# Minibinder substitutions against a FAS1-like dehydratase domain

The target was a FAS1-like dehydratase domain-containing protein from Pseudomonadota.

Target sequence: MTDRSRIGFTTAPTTVLVDVWRVKLFCQATGETDDVYWNAEAARAAGHPACPVPPTFLKAIEGEHFSSAQVMQLLDVPLRGVLHAEQAFEHFAPVHVGDAVEISRAVADIHDKKAGAFTFIVVDTHYRVGGRPVAASRQTILVRNAVNAAQPS

Starting binder sequence: GLRITIRYFYDFDSDDLSEVPVEVIVIDPNGKVLTATVPAKTADDVVVGVHPNGSLRIYRDGKLAARVKN

The two are predicted to dock like this:
């Protein structure tokens, strides 16, 4: 099954620059209409040093350089049986337009359930600005081993 | 700070996993808990907007699926 010796693998950090264009597109896609997120004058009037990002914007940049599909490939897990079971985010500090967000991803755990019918893979993502943590996420991915076992060996 | 959990509920006795219940749990910095459940087609089509006033907007496939007032 999935190689548990990969627990602890961590990607090299990569950087995503938060530009106002990306934040505005995210807001348009999610129906957010408050222009504090793309209008610097509105952001300043609301007491922000720059346009803040909506908290869930970090999910949109999470896989910019190392996607969840690439993590599954590292683990030799076929994507056919892969489902998202859960994702949790914790936000420690605000992120603003103009920030360079440093992102790293790690395989935090791999464990089987139901006599190996399912494998759960836990991927942590850490977000930093200027070396300081601003957010973290934990993604739990479910692998249905019966779906993959139905393929020819 | 702000914590958001998105959890998918699969029925593996079903042959159809194209749309499943998804629970969204938001805990604001003051510890107030807001929850909503929406159906979703895939794991990546659920997005949570959290307004500064604490209300939630939950989007599925780019469309508003739920609003939870603070």
């Amino acid at each position: 099954m999935t190689d548990r010796s990969r627990i602890g693998f961590t990607t090299a950090p990569t950087t995503v620059l938060v530009d106002v264009w990306r934040v505005k597109l995210f807001c348009q896609a999610t129906g957010e209409t408050d222009d504090v997120y793309w209008n610097a004058e509105a952001a300043r009037a609301a007491g922000h040093p720059a346009c803040p990002v909506p908290p869930t914007f970090l999910k949109a940049i999470e896989g910019e350089h190392f996607s969840s599909a690439q993590v599954m490939q590292l683990l030799d897990v076929p994507l056919r049986g892969v489902l998202h079971a859960e994702q949790a985010f914790e936000h420690f500090a605000p992120v603003h337009v103009g920030d360079a967000v440093e992102i790293s991803r790690a395989v935090a755990d791999i464990h089987d359930k139901k006599a190996g019918a399912f494998t759960f893979i836990v991927v942590d993502t850490h977000y930093r600005v200027g070396g300081r943590p601003v957010a973290a996420s934990r993604q739990t991915i479910l692998v249905r081993n019966a779906v993959n076992a139905a393929q020819p060996s | 700070g702000l914590r958001i959990t998105i959890r998918y509920f699969y029925d593996f006795d079903s042959d159809d996993l194209s749309e499943v219940p998804v629970e969204v749990i938001v805990i604001d910095p003051n510890g107030k808990v807001l929850t909503a459940t929406v159906p979703a087609k895939t794991a990546d089509d659920v997005v949570v907007g959290v307004h500064p006033n604490g209300s939630l907007r939950i989007y599925r496939d780019g469309k508003l699926a739920a609003r939870v007032k603070n």

All structures and outcomes below were predicted by computation, and binding was never measured.

## 1. Y8I and Y10V

Binder Tyr8, in the first strand, lay against target His84 and Ala85. Tyr10, in the following loop, touched target Leu83, His84 and Leu142 and hydrogen-bonded to the His84 backbone. Replacing both was disfavored by the calculation, and the starting design remained the reference.

Ile8 kept the backbone pairing with Ala85, but Val10 reached only Leu142. The shorter side chains probably covered this patch less well, although binder Ala43 and Asp44 picked up contacts with His84.

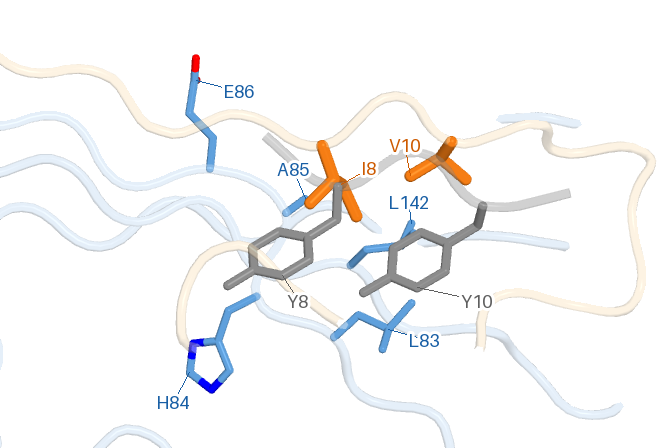
Y8I and Y10V near target Leu83, His84, Ala85 and Leu142, with old side chains in gray, new ones in orange and target residues in blue. Throughout, dashed lines are the polar contacts of just the one model drawn; the discussion ignores those that don't recur across predictions.

## 2. Y8L and V48D

Binder Tyr8 contacted target His84 and Ala85, while the backbone of Val48, in the fourth strand, hydrogen-bonded to target Thr56. This variant ranked far worse and was dropped.

The binder shifted on the target, Leu8 lost His84, and Asp48 made no lasting contact. Aspartate suits strands poorly and is costly to bury, which may have added to the loss of the ring.

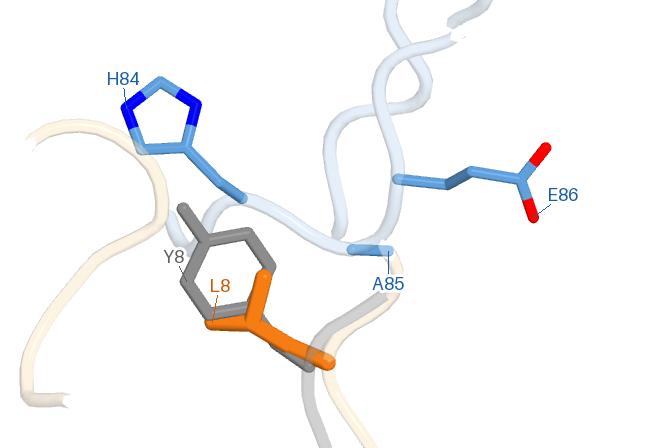
Y8L beside target His84, Ala85 and Glu86.

## 3. G1R

Gly1, at the binder's N-terminus, only grazed target His91. Arginine here was predicted to be helpful, and the variant became the reference.

Arg1 rested against target Glu90 and Phe92 and formed a salt bridge with Glu90, plausibly securing the end of the first strand. Elsewhere, binder Arg57 gained a salt bridge with target Glu32, and binder Val50 and Pro52 met target Thr56 and Pro55, respectively.

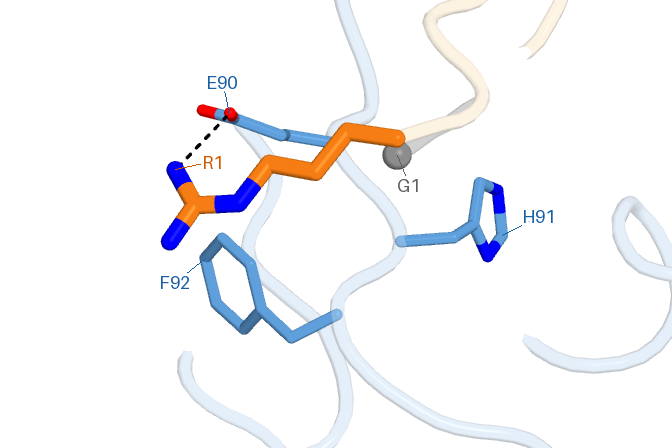
G1R beside target Glu90, His91 and Phe92.

## 4. R1E and R57Q

Binder Arg1 formed a salt bridge with target Glu90, and Arg57, in the fifth strand, formed one with target Glu32. Substituting both ranked much lower, so the arginines stayed.

Glu1 still touched Phe92 but placed a negative charge near Glu90, and Gln57 had no stable partner. Charge repulsion and the lost salt bridges were the likely causes, in unknown proportion.

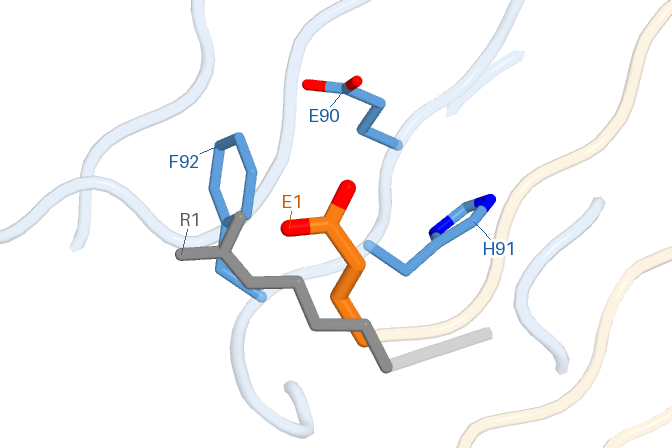
R1E beside target Glu90, His91 and Phe92.

## 5. L2Y and Y10L

In the binder's first strand, Leu2 sat against target Pro55 and His91, while Tyr10 touched target Leu83 and His84. The calculation strongly disfavored the variant, leaving the reference unchanged.

Tyr2 preserved the backbone pairing with His91 but not the side-chain packing. Leu10 touched only Leu83 and had no hydroxyl to offer the His84 backbone. A poorer fit at both ends of the strand may explain the result.

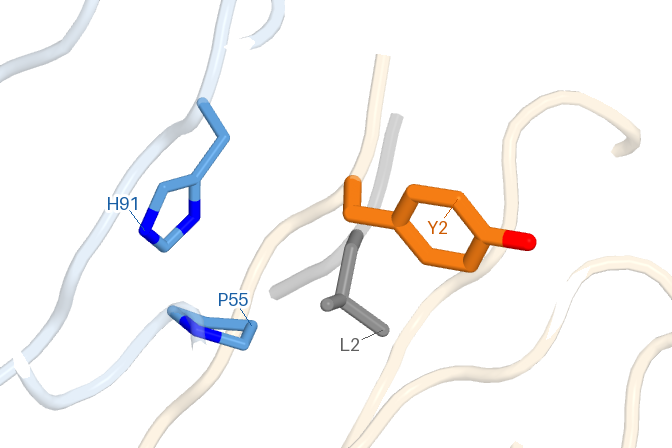
L2Y near target Pro55 and His91.

## 6. V50T

Val50, in the binder's fourth strand, packed against target Thr56. Despite its similar shape, threonine was predicted to be very harmful and was not kept.

The Thr56 contact disappeared, the Thr50 backbone bonded to target Tyr37 instead, and binder Pro52 left target Pro55. Exchanging a methyl for a hydroxyl apparently altered how this strand was seated, suggesting a need for a nonpolar side chain.

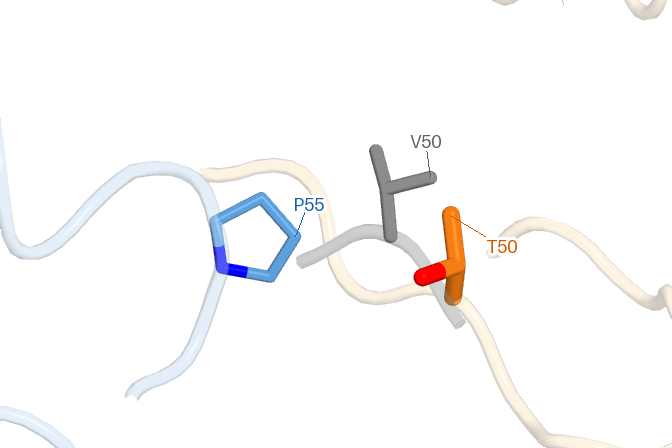
V50T near target Pro55, with the old binder superimposed on the new pose.

## 7. R1L

Binder Arg1 lay against target Glu90 and Phe92, its charge paired with Glu90. Leucine ranked lower, and Arg1 was retained.

Leu1 touched Glu90, His91 and Phe92 but could not form a salt bridge. Nonpolar bulk thus seemed a poor replacement for positive charge beside this acidic residue.

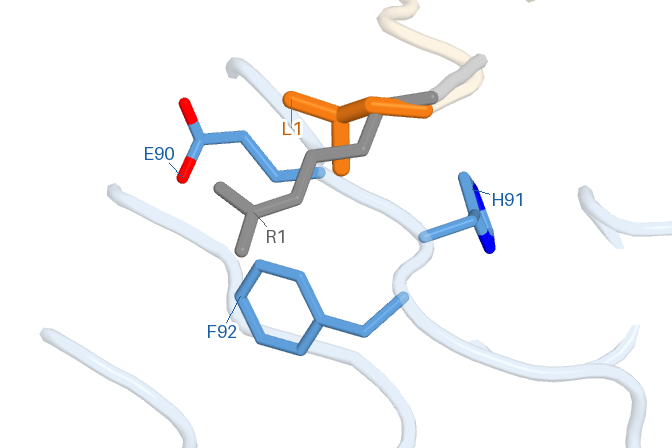
R1L beside target Glu90, His91 and Phe92.

## 8. F12L and Y59I

Binder Phe12, in the loop after the first strand, contacted target Leu83, Phe118, Leu142 and Arg144. Tyr59, in the fifth strand, touched target Thr30 and Gly31. The pair was favored by the calculation and carried forward as the new reference.

Leu12 retained Phe118, and Ile59 retained Thr30. Meanwhile, binder Asp13 formed a salt bridge with target Lys114, and binder Leu17 reached Arg144. A smaller residue 12 may have let the loop settle differently, but neither substitution was tested alone.

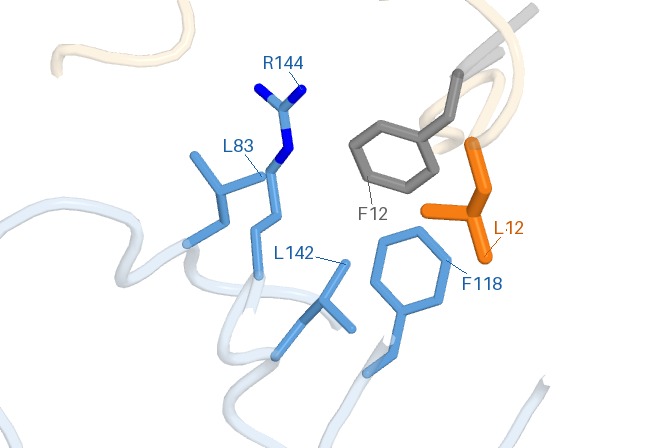
F12L among target Leu83, Phe118, Leu142 and Arg144.

## 9. A43E and P52L

Both positions lay in binder loops, where Ala43 had no consistent target contact and Pro52 touched target Pro55. The variant ranked better and replaced the reference.

Glu43 likewise found no partner. Leu52 packed against target Tyr37, Pro52 and Pro55, and its backbone hydrogen-bonded to Tyr37. Nearby, binder His51 bonded to target Asp34 and the Val50 backbone to target Thr56. Removing proline frees a backbone amide, which may have helped, although a contribution from Glu43 could not be excluded.

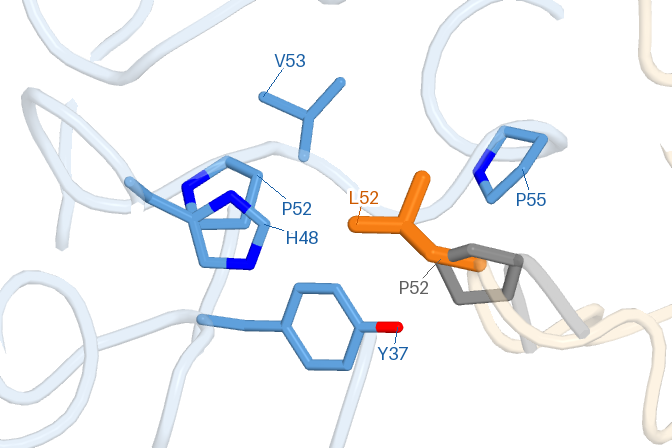
P52L near target Tyr37, His48, Pro52, Val53 and Pro55.

## 10. I6Q

Ile6, midway along the binder's first strand, paired with target Gln87 through its backbone. Glutamine was predicted to be harmless but brought no gain, so the reference stood.

Gln6 kept the pairing, although binder Ile4 lost its packing with target Thr56 and Phe89. The tolerance probably arose because either side chain allowed the same main-chain bond.

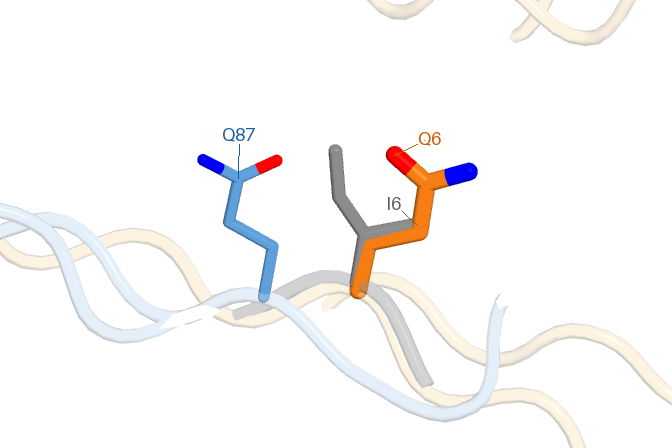
I6Q beside target Gln87.

## 11. I25T and V33T

Ile25 and Val33, in the binder's second and third strands, had no persistent contact with the target. The ranking hardly moved, and the substitutions were not adopted.

Both threonines also stayed off the interface, and their branched shape probably suited the strands. Binder Arg1 lost packing against target Glu90 and Phe92, with no evident link to either change.

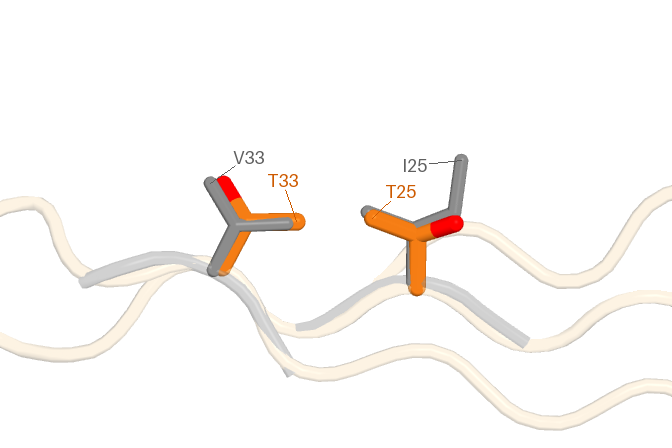
I25T and V33T, with no target residue close enough to be drawn.

## 12. L52E

Binder Leu52 touched target Tyr37, Pro52 and Pro55, with a backbone hydrogen bond to Tyr37. Glutamate ranked about level, and Leu52 remained in the reference.

Glu52 gave up the packing but kept the backbone bond and added a hydrogen bond to target His48. Either the new bond compensated, or the backbone mattered more here than the side chain.

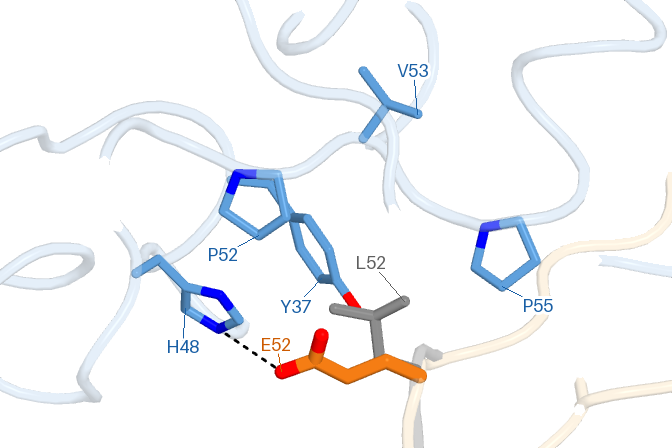
L52E near target Tyr37, His48, Pro52, Val53 and Pro55.

## 13. R7M and Y10A

Arg7, in the binder's first strand, formed a salt bridge with target Glu86. Tyr10 covered target Leu83, His84, Ala85 and Leu142 and bonded to the His84 backbone. This variant ranked worse and was set aside.

Met7 lay against His84 and Glu86 without a charge to pair, while Ala10 only brushed target Val82, Leu83 and His84. Either the missing salt bridge or the missing ring could have accounted for the decline.

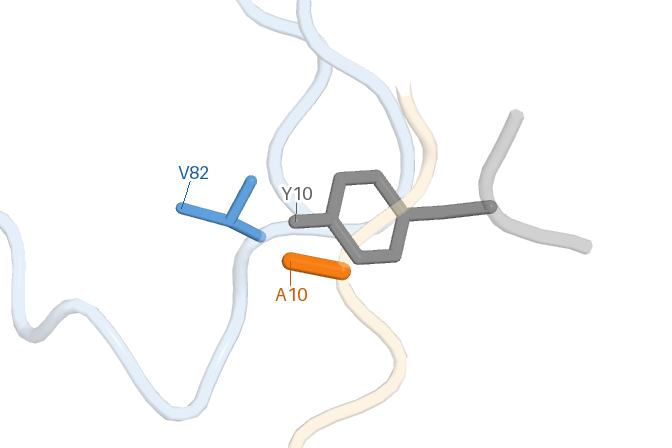
Y10A near target Val82, with the old binder superimposed on the new pose.

## 14. R1G and H51N

Binder Arg1 contacted target Glu90 and Phe92. His51, ending the fourth strand, touched target Asp34 and Tyr37 and hydrogen-bonded to Asp34. The calculation was essentially indifferent to the pair, and the reference was kept.

Gly1 only skimmed target His91, and Asn51 made marginal contact with target Glu32, Tyr37 and Pro55. Binder Leu2 regained a backbone bond to His91, but the contacts did not fully explain the tolerance. Arg1 may have mattered less once the interface had grown elsewhere.

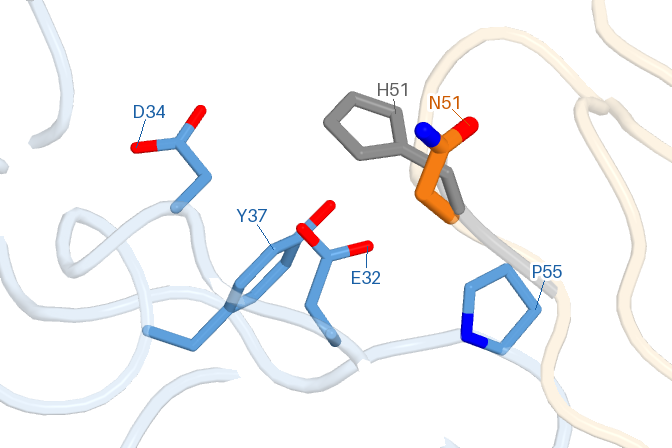
H51N near target Glu32, Asp34, Tyr37 and Pro55.

## 15. Y10A and H51F

Binder Tyr10 occupied the patch around target His84 and Leu142, and His51 engaged target Asp34 and Tyr37. Changing both was predicted to be severely harmful, so neither substitution was retained.

Ala10 had no stable contact, Phe51 scarcely reached target Pro55 and Thr56, and binder Val48 lost its backbone bond to Thr56. Loss of Tyr10 probably contributed, as every variant lacking it ranked lower, though each carried another substitution. Phenylalanine's bulk may also have disturbed the fourth strand.

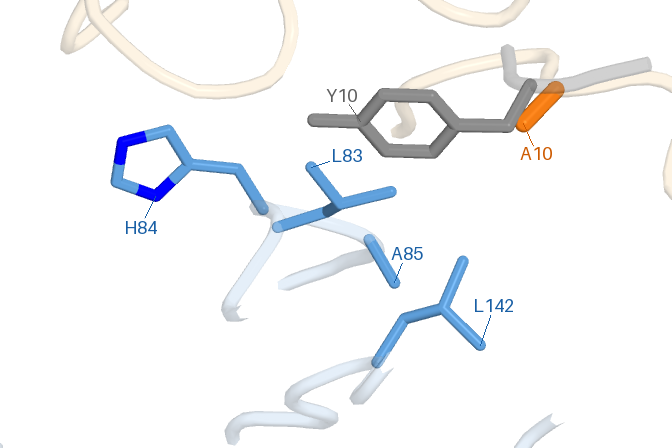
Y10A near target Leu83, His84, Ala85 and Leu142.

## 16. V48A

Binder Val48 hydrogen-bonded to target Thr56 through its backbone. Alanine ranked neither appreciably higher nor lower, and the reference was unchanged.

Ala48 preserved that bond, while binder Val50 lost its own bond to Thr56 and touched target Pro55. A small nonpolar side chain appeared sufficient at position 48, whereas the bond had been lost in the variant containing aspartate.

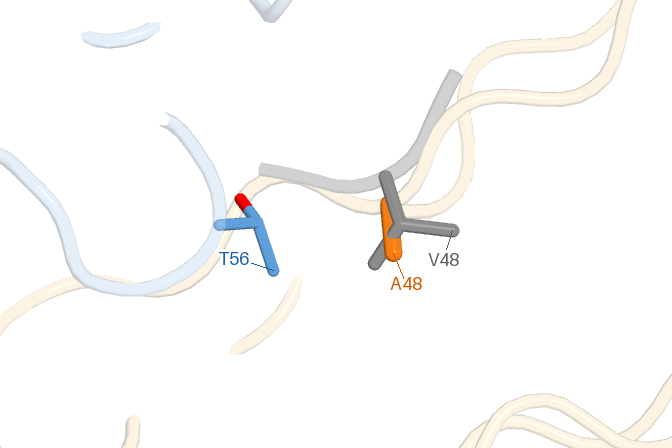
V48A beside target Thr56.

## 17. R3Y and V50P

Arg3, in the binder's first strand, lay against target Glu90, and Val50 both packed against target Thr56 and bonded to it through the backbone. The variant ranked far lower and was discarded.

Tyr3 still touched Glu90 and added a hydrogen bond. Pro50 exchanged Thr56 for target Phe26, Glu32 and Pro54, and binder His51 lost target Asp34. Proline lacks an amide hydrogen and distorts strands, making it the likelier cause, although it was not tested alone.

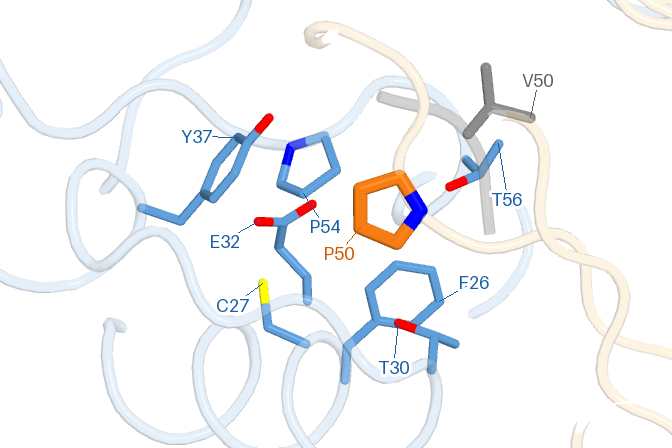
V50P among target Phe26, Thr30, Glu32, Tyr37, Pro54 and Thr56.

## Final design and target preferences

The best design was the reference from variant 9, carrying G1R, F12L, A43E, P52L and Y59I. It ranked far higher than the starting design, and its interface was predicted with confidence.

Final binder sequence: RLRITIRYFYDLDSDDLSEVPVEVIVIDPNGKVLTATVPAKTEDDVVVGVHLNGSLRIIRDGKLAARVKN

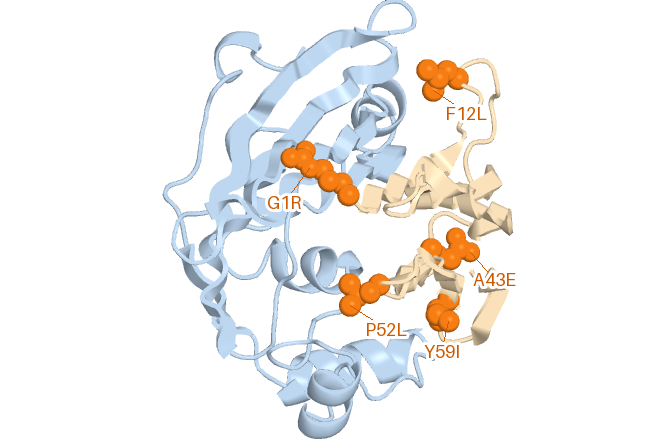
The final complex, with the target in pale blue, the binder in pale orange and side chains that differ from the start as orange spheres.

The predictions favored a first strand whose backbone paired, at binder positions 2, 4, 6 and 8, with target His91, Phe89, Gln87 and Ala85. Position 6 tolerated a polar side chain. Leu2, Tyr8 and especially Tyr10 appeared worth keeping, although they were changed only in pairs. Arginines at positions 1, 7 and 57 complemented target Glu90, Glu86 and Glu32, but Arg1 was dispensable alongside H51N. Aliphatic residues at 12 and 59 were favored together, facing target Phe118 and Thr30.

On the fourth strand, the calculation preferred valine at 50 against target Thr56 and accepted valine or alanine at 48. Leucine and glutamate served equally at 52, both bonding to target Tyr37 through the backbone. The predictions argued against threonine at 50 and leucine at 1. From paired substitutions, and so less certainly, they also discouraged smaller residues at 8 and 10, negative charge at 1 or 48, proline at 50 and phenylalanine at 51.